User: An aspartate in one helix of this thioesterase, from unclassified Streptomyces, catches my eye: an acid on the surface invites a basic partner. Here are the two chains.
Target: MDPQTAQKILVDNFAPWVLDLNLTVEEVGARHAVLRLPWDARLARDGGGMSGQAMMAAADTATVIAVSAARDAYGPMTTVQQSTSFQRPVVGADVLVDARVTKLGRRMAFAEITLTAEGADEPAARASTVYALLG
Starting nanobody: QVQLVESGGGLVQAGGSLRLSCAASGYTSSLRTIGWFRQAPGKEREGVAAMLLNIDIPLYADSVKGRFTISRDKGKNTVYLQMDSLKPEDTATYYCAASSTYRFKRGYDHWGQGTQVTVSS

Structure prediction before any mutation:
């Protein structure tokens, strides 16, 4: 799966409000994907930092792309669990959302996600996800 | 306000080629996608191709992949649809559409008036 194919999966299959994040696929590997969540003032909380909701939605979306890469196909799946820890604010910077499949079973997929402001040495947030594979 | 103007439609024989243009003007700095749709009489409008601007990714419907090529001028909000190996079933009104988000087949905010493409056998 290449980044262009992954970008098409994103724009074809996600709800309009998710597409309003303007996520782009930077990289796709055998069991991972890196998405870019661009800075947008509409995503900022009062006080200027990027909202946790935008980052959680980006992490969830990035998981779908990474799982699709690991399966070499897009198919029905649904989020079972996401846990996200927000460790530092993001202000005025794009976020690189690095999702890595840690286990791909027949019915379940597990992923770890780091969300790092571009240019930063440490992630701003970390997530883990579990997905049910429905077909 | 965004305005979209299509041009380049016409009559062509099967196997021939046409090149459509879509020029976007007005508040264009926020645009992320310019796409092409078509609608034949009695049919639903369908997405044909889209250009994801800033990242320069072209997208195509399966029915036109390999025959149509979407492109754009760098630094401009003008996209082109090169249509080669045209078939009578490509006959339709072709519409340009634009969105402030990355899209393909739905969710466009701005539409042109359309240009007719007729492919004769």
């Amino acid at each position: 799966m290449d980044p262009q194919t992954a970008q098409k999966i994103l724009v074809d299959n996600f709800a309009p409000w998710v597409l309003d994040l303007n996520l782009t696929v930077e990289e796709v590997g055998a069991r991972h994907a890196v998405l870019r969540l661009p800075w947008d003032a509409r995503l900022a909380r009062d006080g200027g930092g990027m909202s946790g909701q935008a980052m959680m939605a980006a992490a969830d979306t990035a998981t779908v792309i990474a799982v699709s890469a690991a399966r070499d196909a897009y198919g029905p799946m649904t989020t079972v669990q996401q846990s996200t820890s927000f460790q530092r604010p993001v202000v005025g910077a794009d976020v690189l959302v690095d999702a890595r499949v840690t286990k791909l079973g027949r019915r379940m997929a597990f992923a770890e996600i780091t969300l790092t402001a571009e240019g930063a040495d440490e992630p701003a947030a970390r997530a883990s996800t579990v997905y049910a594979l429905l077909g | 306000q965004v305005q979209l103007v299509e041009s380049g439609g016409g009559l062509v024989q099967a196997g021939g080629s046409l090149r459509l243009s879509c020029a976007a003007s007005g508040y264009t700095s926020s645009l992320r996608t310019i796409g092409w749709f078509r609608q034949a009489p009695g049919k639903e409008r369908e997405g044909v191709a889209a250009m994801l601007l800033n990242i320069d990714i072209p997208l195509y419907a399966d029915s036109v992949k390999g025959r149509f090529t979407i492109s754009r001028d760098k630094g401009k909000n003008t996209v082109y649809l090169q249509m080669d190996s045209l078939k009578p079933e490509d006959t339709a009104t072709y519409y340009c559409a634009a969105s402030s988000t990355y899209r393909f087949k739905r969710g466009y905010d701005h539409w042109g008036q359309g240009t007719q493409v007729t492919v004769s056998s």
How does the nanobody meet that aspartate?

Advisor: Through a modelled salt bridge between the target's Asp20 and the binder's Arg103, in CDR3. Nearby, Thr101 and Tyr102 contact the target's Asn22, and Tyr102 also reaches Thr24. CDR2 covers the neighbouring helix: Leu52, Ile55 and Ile57 rest against Gln7, and Leu59 against Lys8. Residues are counted straight along each chain, not by an antibody scheme. The structures and binding effects we discuss are all computed; none has been measured.

User: Take Ser100→Tyr, in CDR3. Keep or toss, binding-wise?

Advisor: Either; predicted binding is essentially unchanged, so the best design so far remains the starting one. Ser100 only grazes the target's Asn22, and Tyr100 does no more. The larger aromatic ring apparently finds no surface to cover, while Phe104 loses its contact with Lys8.

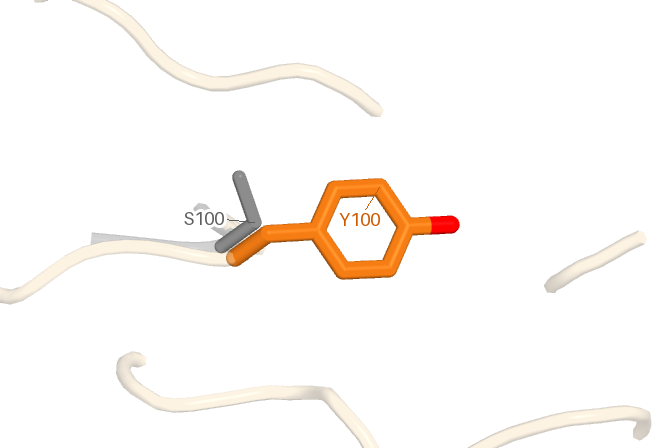
Ser100→Tyr on the binder, with the old side chain gray and the new one orange; target residues are blue in these close-ups, but none is near enough to be drawn here. In every panel, a dashed line is a polar contact in that particular model; some don't hold up in repeat predictions, and the text doesn't count them.

User: If you tried Thr101→Ile in the binder, next door in CDR3, what outcome for binding would you anticipate?

Advisor: Essentially no change is predicted, and the starting design stays the best. Thr101 touches the target's Asn22; Ile101 touches Leu19 and Asp20 as well. The extra greasy surface suits Leu19 but can't satisfy the charge on Asp20, which may be why the gain comes to nothing. Phe104 also loses Lys8 here.

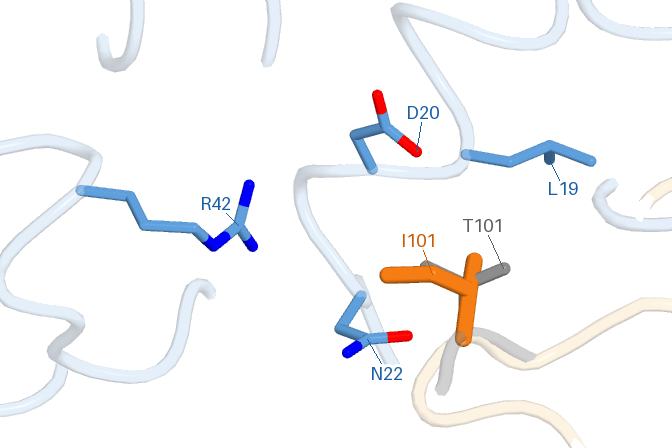
Thr101→Ile on the binder, near the target's Leu19, Asp20, Asn22 and Arg42.

User: Now a double mutant: Ile55→Arg/Arg106→Lys, one mutation in CDR2 and one in CDR3. Is it deleterious to binding of the target?

Advisor: No; it is predicted to be advantageous, and it becomes the best design so far. Ile55 rests on the target's Gln7 and Thr24. Arg55 instead forms a salt bridge with Glu26, a natural match of charges, though it also sits near the like-charged Arg36. Arg106 has no steady contact, whereas the Lys106 side chain hydrogen-bonds to the backbone of Asp12. The two mutations arrive together, so this mutant can't say which one matters.

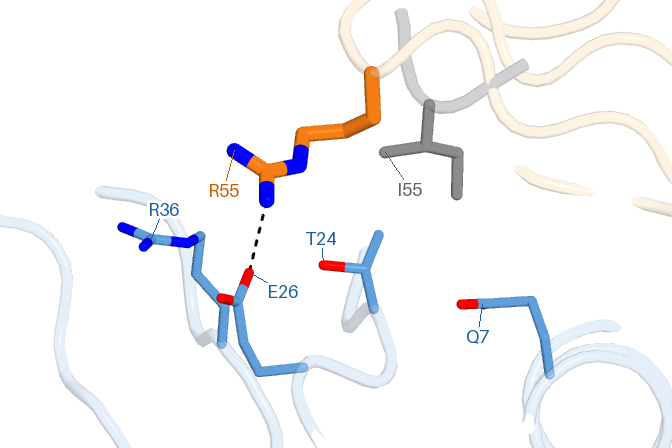
Ile55→Arg on the binder, near the target's Gln7, Thr24, Glu26 and Arg36.

User: With Arg55 and Lys106 in place, does Tyr102→Ile, in CDR3, weaken or strengthen binding to the target?

Advisor: It weakens it, according to the prediction, so the mutation is dropped. Tyr102 lies against the target's Asn22 and Thr24. Ile102 keeps the backbone hydrogen bond to Asn22 and touches Val11, but loses Thr24. Neighbouring Thr101 and Arg103 also let go of Leu19. Probably the smaller side chain, lacking an aromatic ring, fills this spot less well.

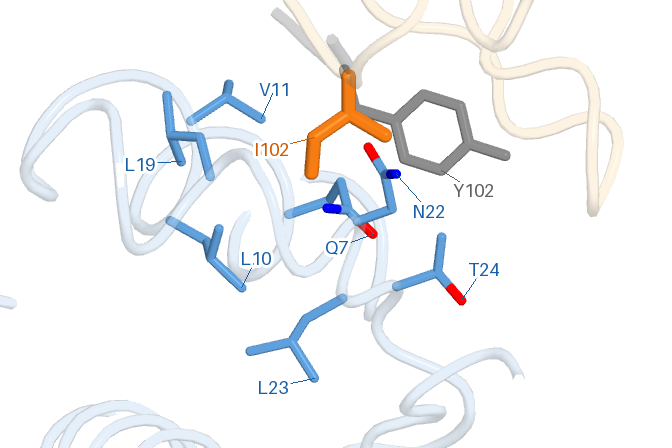
Tyr102→Ile on the binder, near the target's Gln7, Leu10, Val11, Leu19, Asn22, Leu23 and Thr24.

User: And Arg32→Ser/Tyr102→Gly, pairing CDR1 with CDR3: keep or toss?

Advisor: Toss; binding is predicted to worsen. Arg32 only brushes the target's Asn22, and Ser32 has no steady contact. Gly102 gives up nearly everything Tyr102 held, and Arg55 swaps Glu26 for Asp94. Having no side chain at position 102 is a likely contributor, but the two mutations aren't separated.

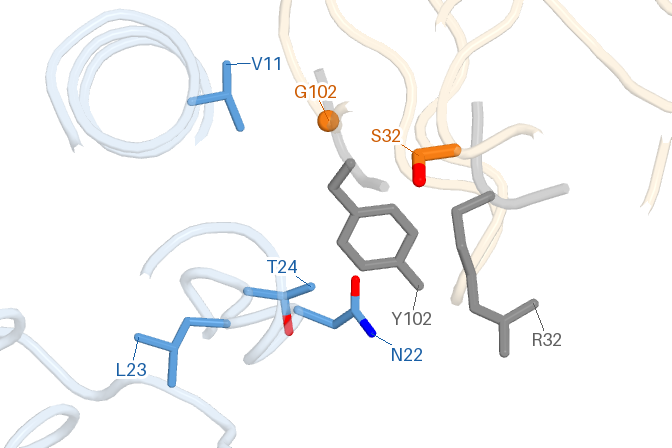
Arg32→Ser/Tyr102→Gly on the binder, near the target's Val11, Asn22, Leu23 and Thr24.

User: If you tried Leu59→Phe in CDR2 of the best design so far, what would you anticipate?

Advisor: A large decline in predicted binding, so Leu59 stays. Leu59 sits on the target's Gln7 and Lys8. Phe59 leaves Gln7 and spreads over Lys8, Val11 and Asp12. Meanwhile Tyr60 loses its backbone hydrogen bond to Lys8, and Asp62 its salt bridge with the same lysine. The bulkier ring may be displacing its neighbours.

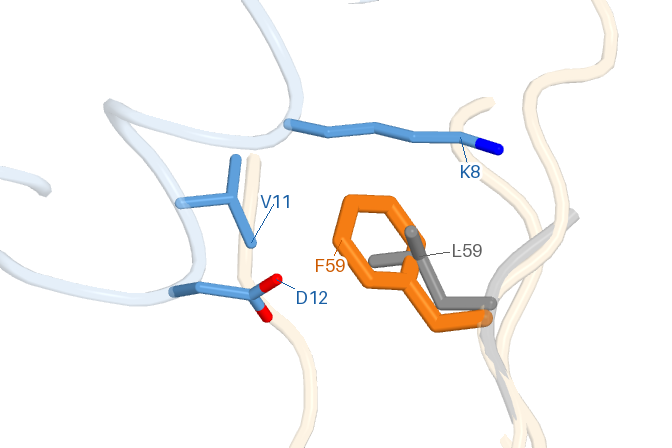
Leu59→Phe on the binder, with the old binder laid onto the new pose, near the target's Lys8, Val11 and Asp12.

User: Is Lys105→Ser, in CDR3, deleterious to binding?

Advisor: No; the prediction favors it, and Ser105 joins the best design so far. Lys105 meets the target's Asp12 only through its backbone. Ser105 keeps that hydrogen bond and adds one from its side chain, so a small polar group appears to suit this spot. Arg55 also gains a hydrogen bond to Thr24, while Thr101 loses Leu19.

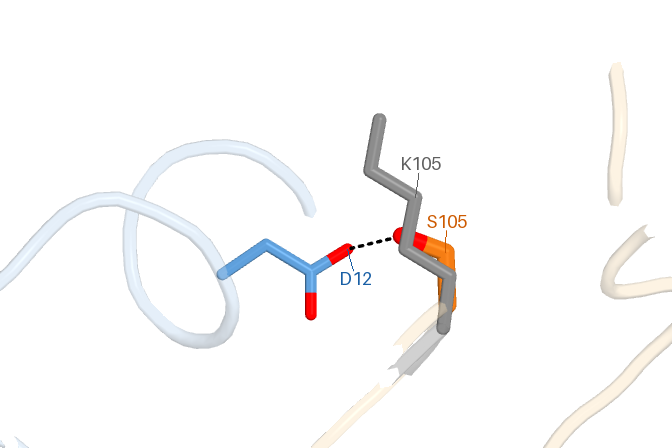
Lys105→Ser on the binder, near the target's Asp12.

User: Does Gly107→Asp, a little further along CDR3, weaken or strengthen binding?

Advisor: It weakens it in the prediction, so Gly107 is retained. Neither Gly107 nor Asp107 has a steady contact with the target. The one listed loss is Arg103's packing against Leu19, and that doesn't fully explain the result.

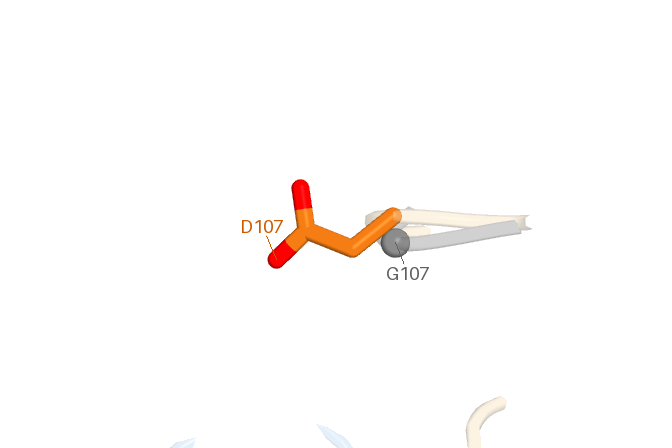
Gly107→Asp on the binder, with the old binder laid onto the new pose; no target residue is near enough to be drawn.

User: Back to CDR2. Arg55→His: keep or toss?

Advisor: Toss; predicted binding worsens. Arg55 has a salt bridge with the target's Glu26 and a hydrogen bond to Thr24. His55 merely rests on Thr24. Losing the arginine's charge pairing probably outweighs any relief from moving away from Arg36.

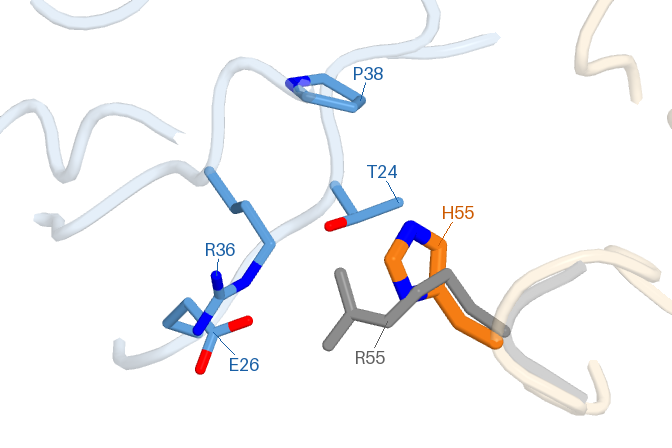
Arg55→His on the binder, near the target's Thr24, Glu26, Arg36 and Pro38.

User: If you tried Thr101→His in the best design so far, what outcome would you anticipate?

Advisor: An improvement, by prediction, and His101 is carried forward. In this background Thr101 scarcely meets the target's Asp20. His101 lies against Leu19 and Asp20, and its side chain hydrogen-bonds to both Asp20 and the backbone of Pro16. A ring that is also polar seems to fit this mixed patch.

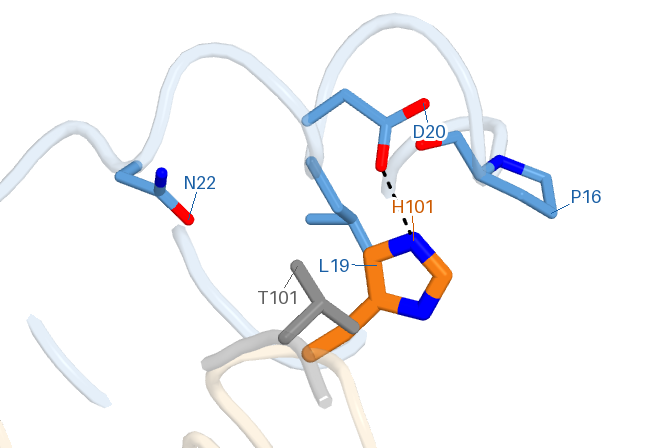
Thr101→His on the binder, near the target's Pro16, Leu19, Asp20 and Asn22.

User: Is Arg55→His/Arg103→His, spanning CDR2 and CDR3, deleterious to binding of the target?

Advisor: Yes, severely so in the prediction, and both arginines stay. His55 has no steady contact, so the Glu26 salt bridge is gone. His103 trades packing on Leu19 for side-chain hydrogen bonds to Asp12 and the backbone of Val11. Those new bonds evidently don't compensate, though the pair doesn't show how the damage divides.

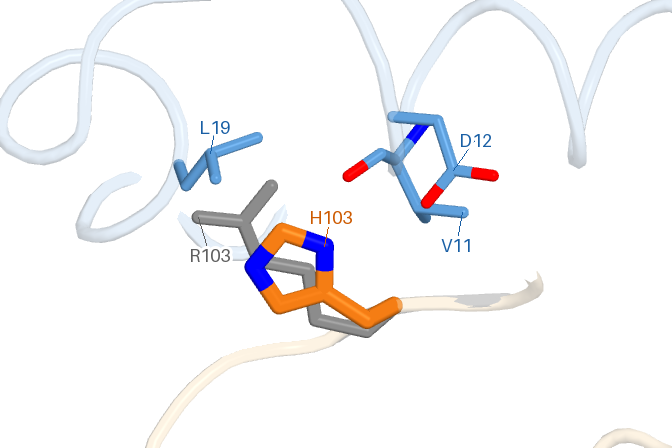
Arg103→His on the binder, from the double mutant, near the target's Val11, Asp12 and Leu19.

User: Does Ile57→Pro, in CDR2, weaken or strengthen binding?

Advisor: It weakens it, the prediction says, so Ile57 remains. Ile57 packs against the target's Thr24; Pro57 has no steady contact. Arg55 also loses its salt bridge with Glu26, keeping only contact with Thr24. Proline's rigidity may disturb the loop that positions Arg55.

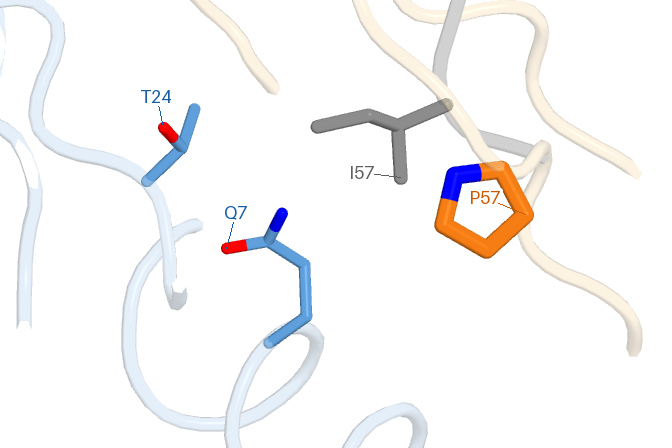
Ile57→Pro on the binder, near the target's Gln7 and Thr24.

User: Ser30→Gly/His101→Ile, in CDR1 and CDR3: keep or toss?

Advisor: Toss; the model expects weaker binding. Position 30 has no steady contact with either residue. Ile101 still touches the target's Leu19 but drops His101's hydrogen bonds to Asp20 and the Pro16 backbone. That loss of polar contact is the likelier cause, though the mutations weren't separated.

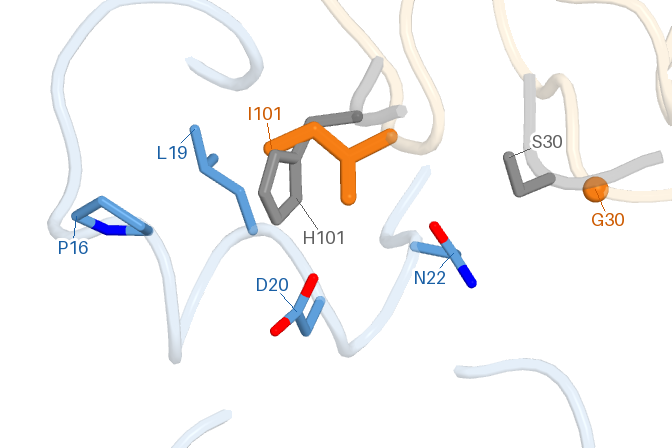
Ser30→Gly/His101→Ile on the binder, near the target's Pro16, Leu19, Asp20 and Asn22.

User: If you tried Arg103→Leu on its own, what would you anticipate?

Advisor: A large decline in predicted binding, so Arg103 is kept. Arg103 packs on the target's Leu19, while Leu103 only skims Val11, Asp12 and Leu19. The drop looks bigger than one lost contact would suggest; losing a positive charge beside Asp12 and Asp20 may add to it.

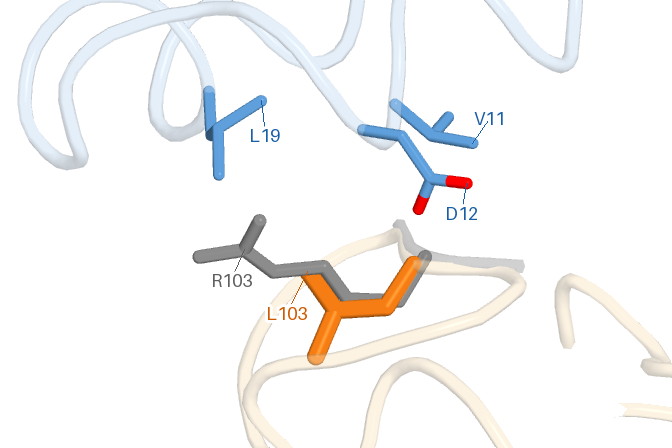
Arg103→Leu on the binder, near the target's Val11, Asp12 and Leu19.

User: Is Arg55→Asn deleterious to binding?

Advisor: Yes, and by a wide margin in the prediction; Arg55 stays. Asn55 just grazes the target's Thr24, and the Glu26 salt bridge disappears. Asparagine is polar but shorter and uncharged, so it probably can't replace the arginine.

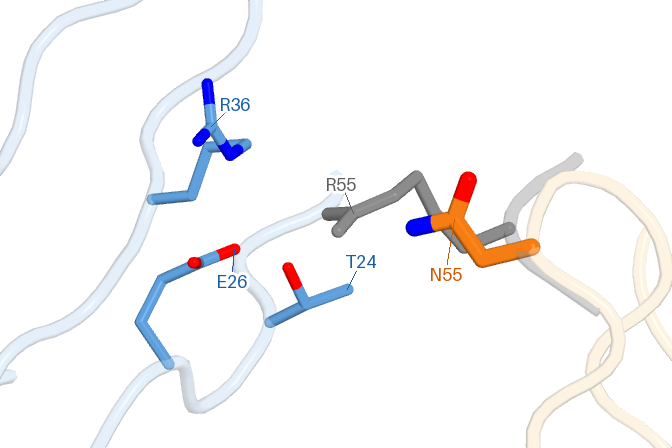
Arg55→Asn on the binder, near the target's Thr24, Glu26 and Arg36.

User: So which design comes out on top?

Advisor: The one carrying Ile55→Arg, Thr101→His, Lys105→Ser and Arg106→Lys. It is predicted to bind far better than the starting design, and its modelled interface is confident, though whether it binds in reality is unknown.
Final nanobody: QVQLVESGGGLVQAGGSLRLSCAASGYTSSLRTIGWFRQAPGKEREGVAAMLLNRDIPLYADSVKGRFTISRDKGKNTVYLQMDSLKPEDTATYYCAASSHYRFSKGYDHWGQGTQVTVSS

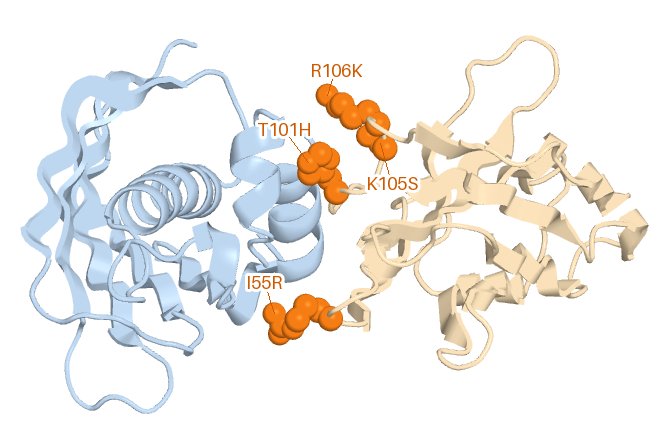
The whole final complex, with the target pale blue, the binder pale orange, and the side chains that differ from the start shown as orange spheres.

User: What does this target want from a binder, then?

Advisor: In CDR2, the predictions favor a long, positively charged side chain at position 55, reaching the target's Glu26 and Thr24; histidine and asparagine both fall short. They favor Ile57 over proline, and Leu59 over the bulkier phenylalanine, beside Gln7 and Lys8.

In CDR3, position 101 calls for a side chain that can both pack on Leu19 and hydrogen-bond to Asp20. Histidine does this; isoleucine only packs. Position 102 favors a large aromatic: isoleucine does worse, and glycine does too, though only tested alongside another mutation. Arginine is favored at 103, where leucine fails badly and histidine fails in a double mutant. A small hydroxyl side chain suits 105, facing Asp12. Lys106 makes a plausible contact with Asp12, but its own contribution was never isolated.

What to avoid: trading away the charge at 55 or 103, adding bulk at 59, and assuming that a residue without contacts is free to change. Gly107→Asp is the caution there.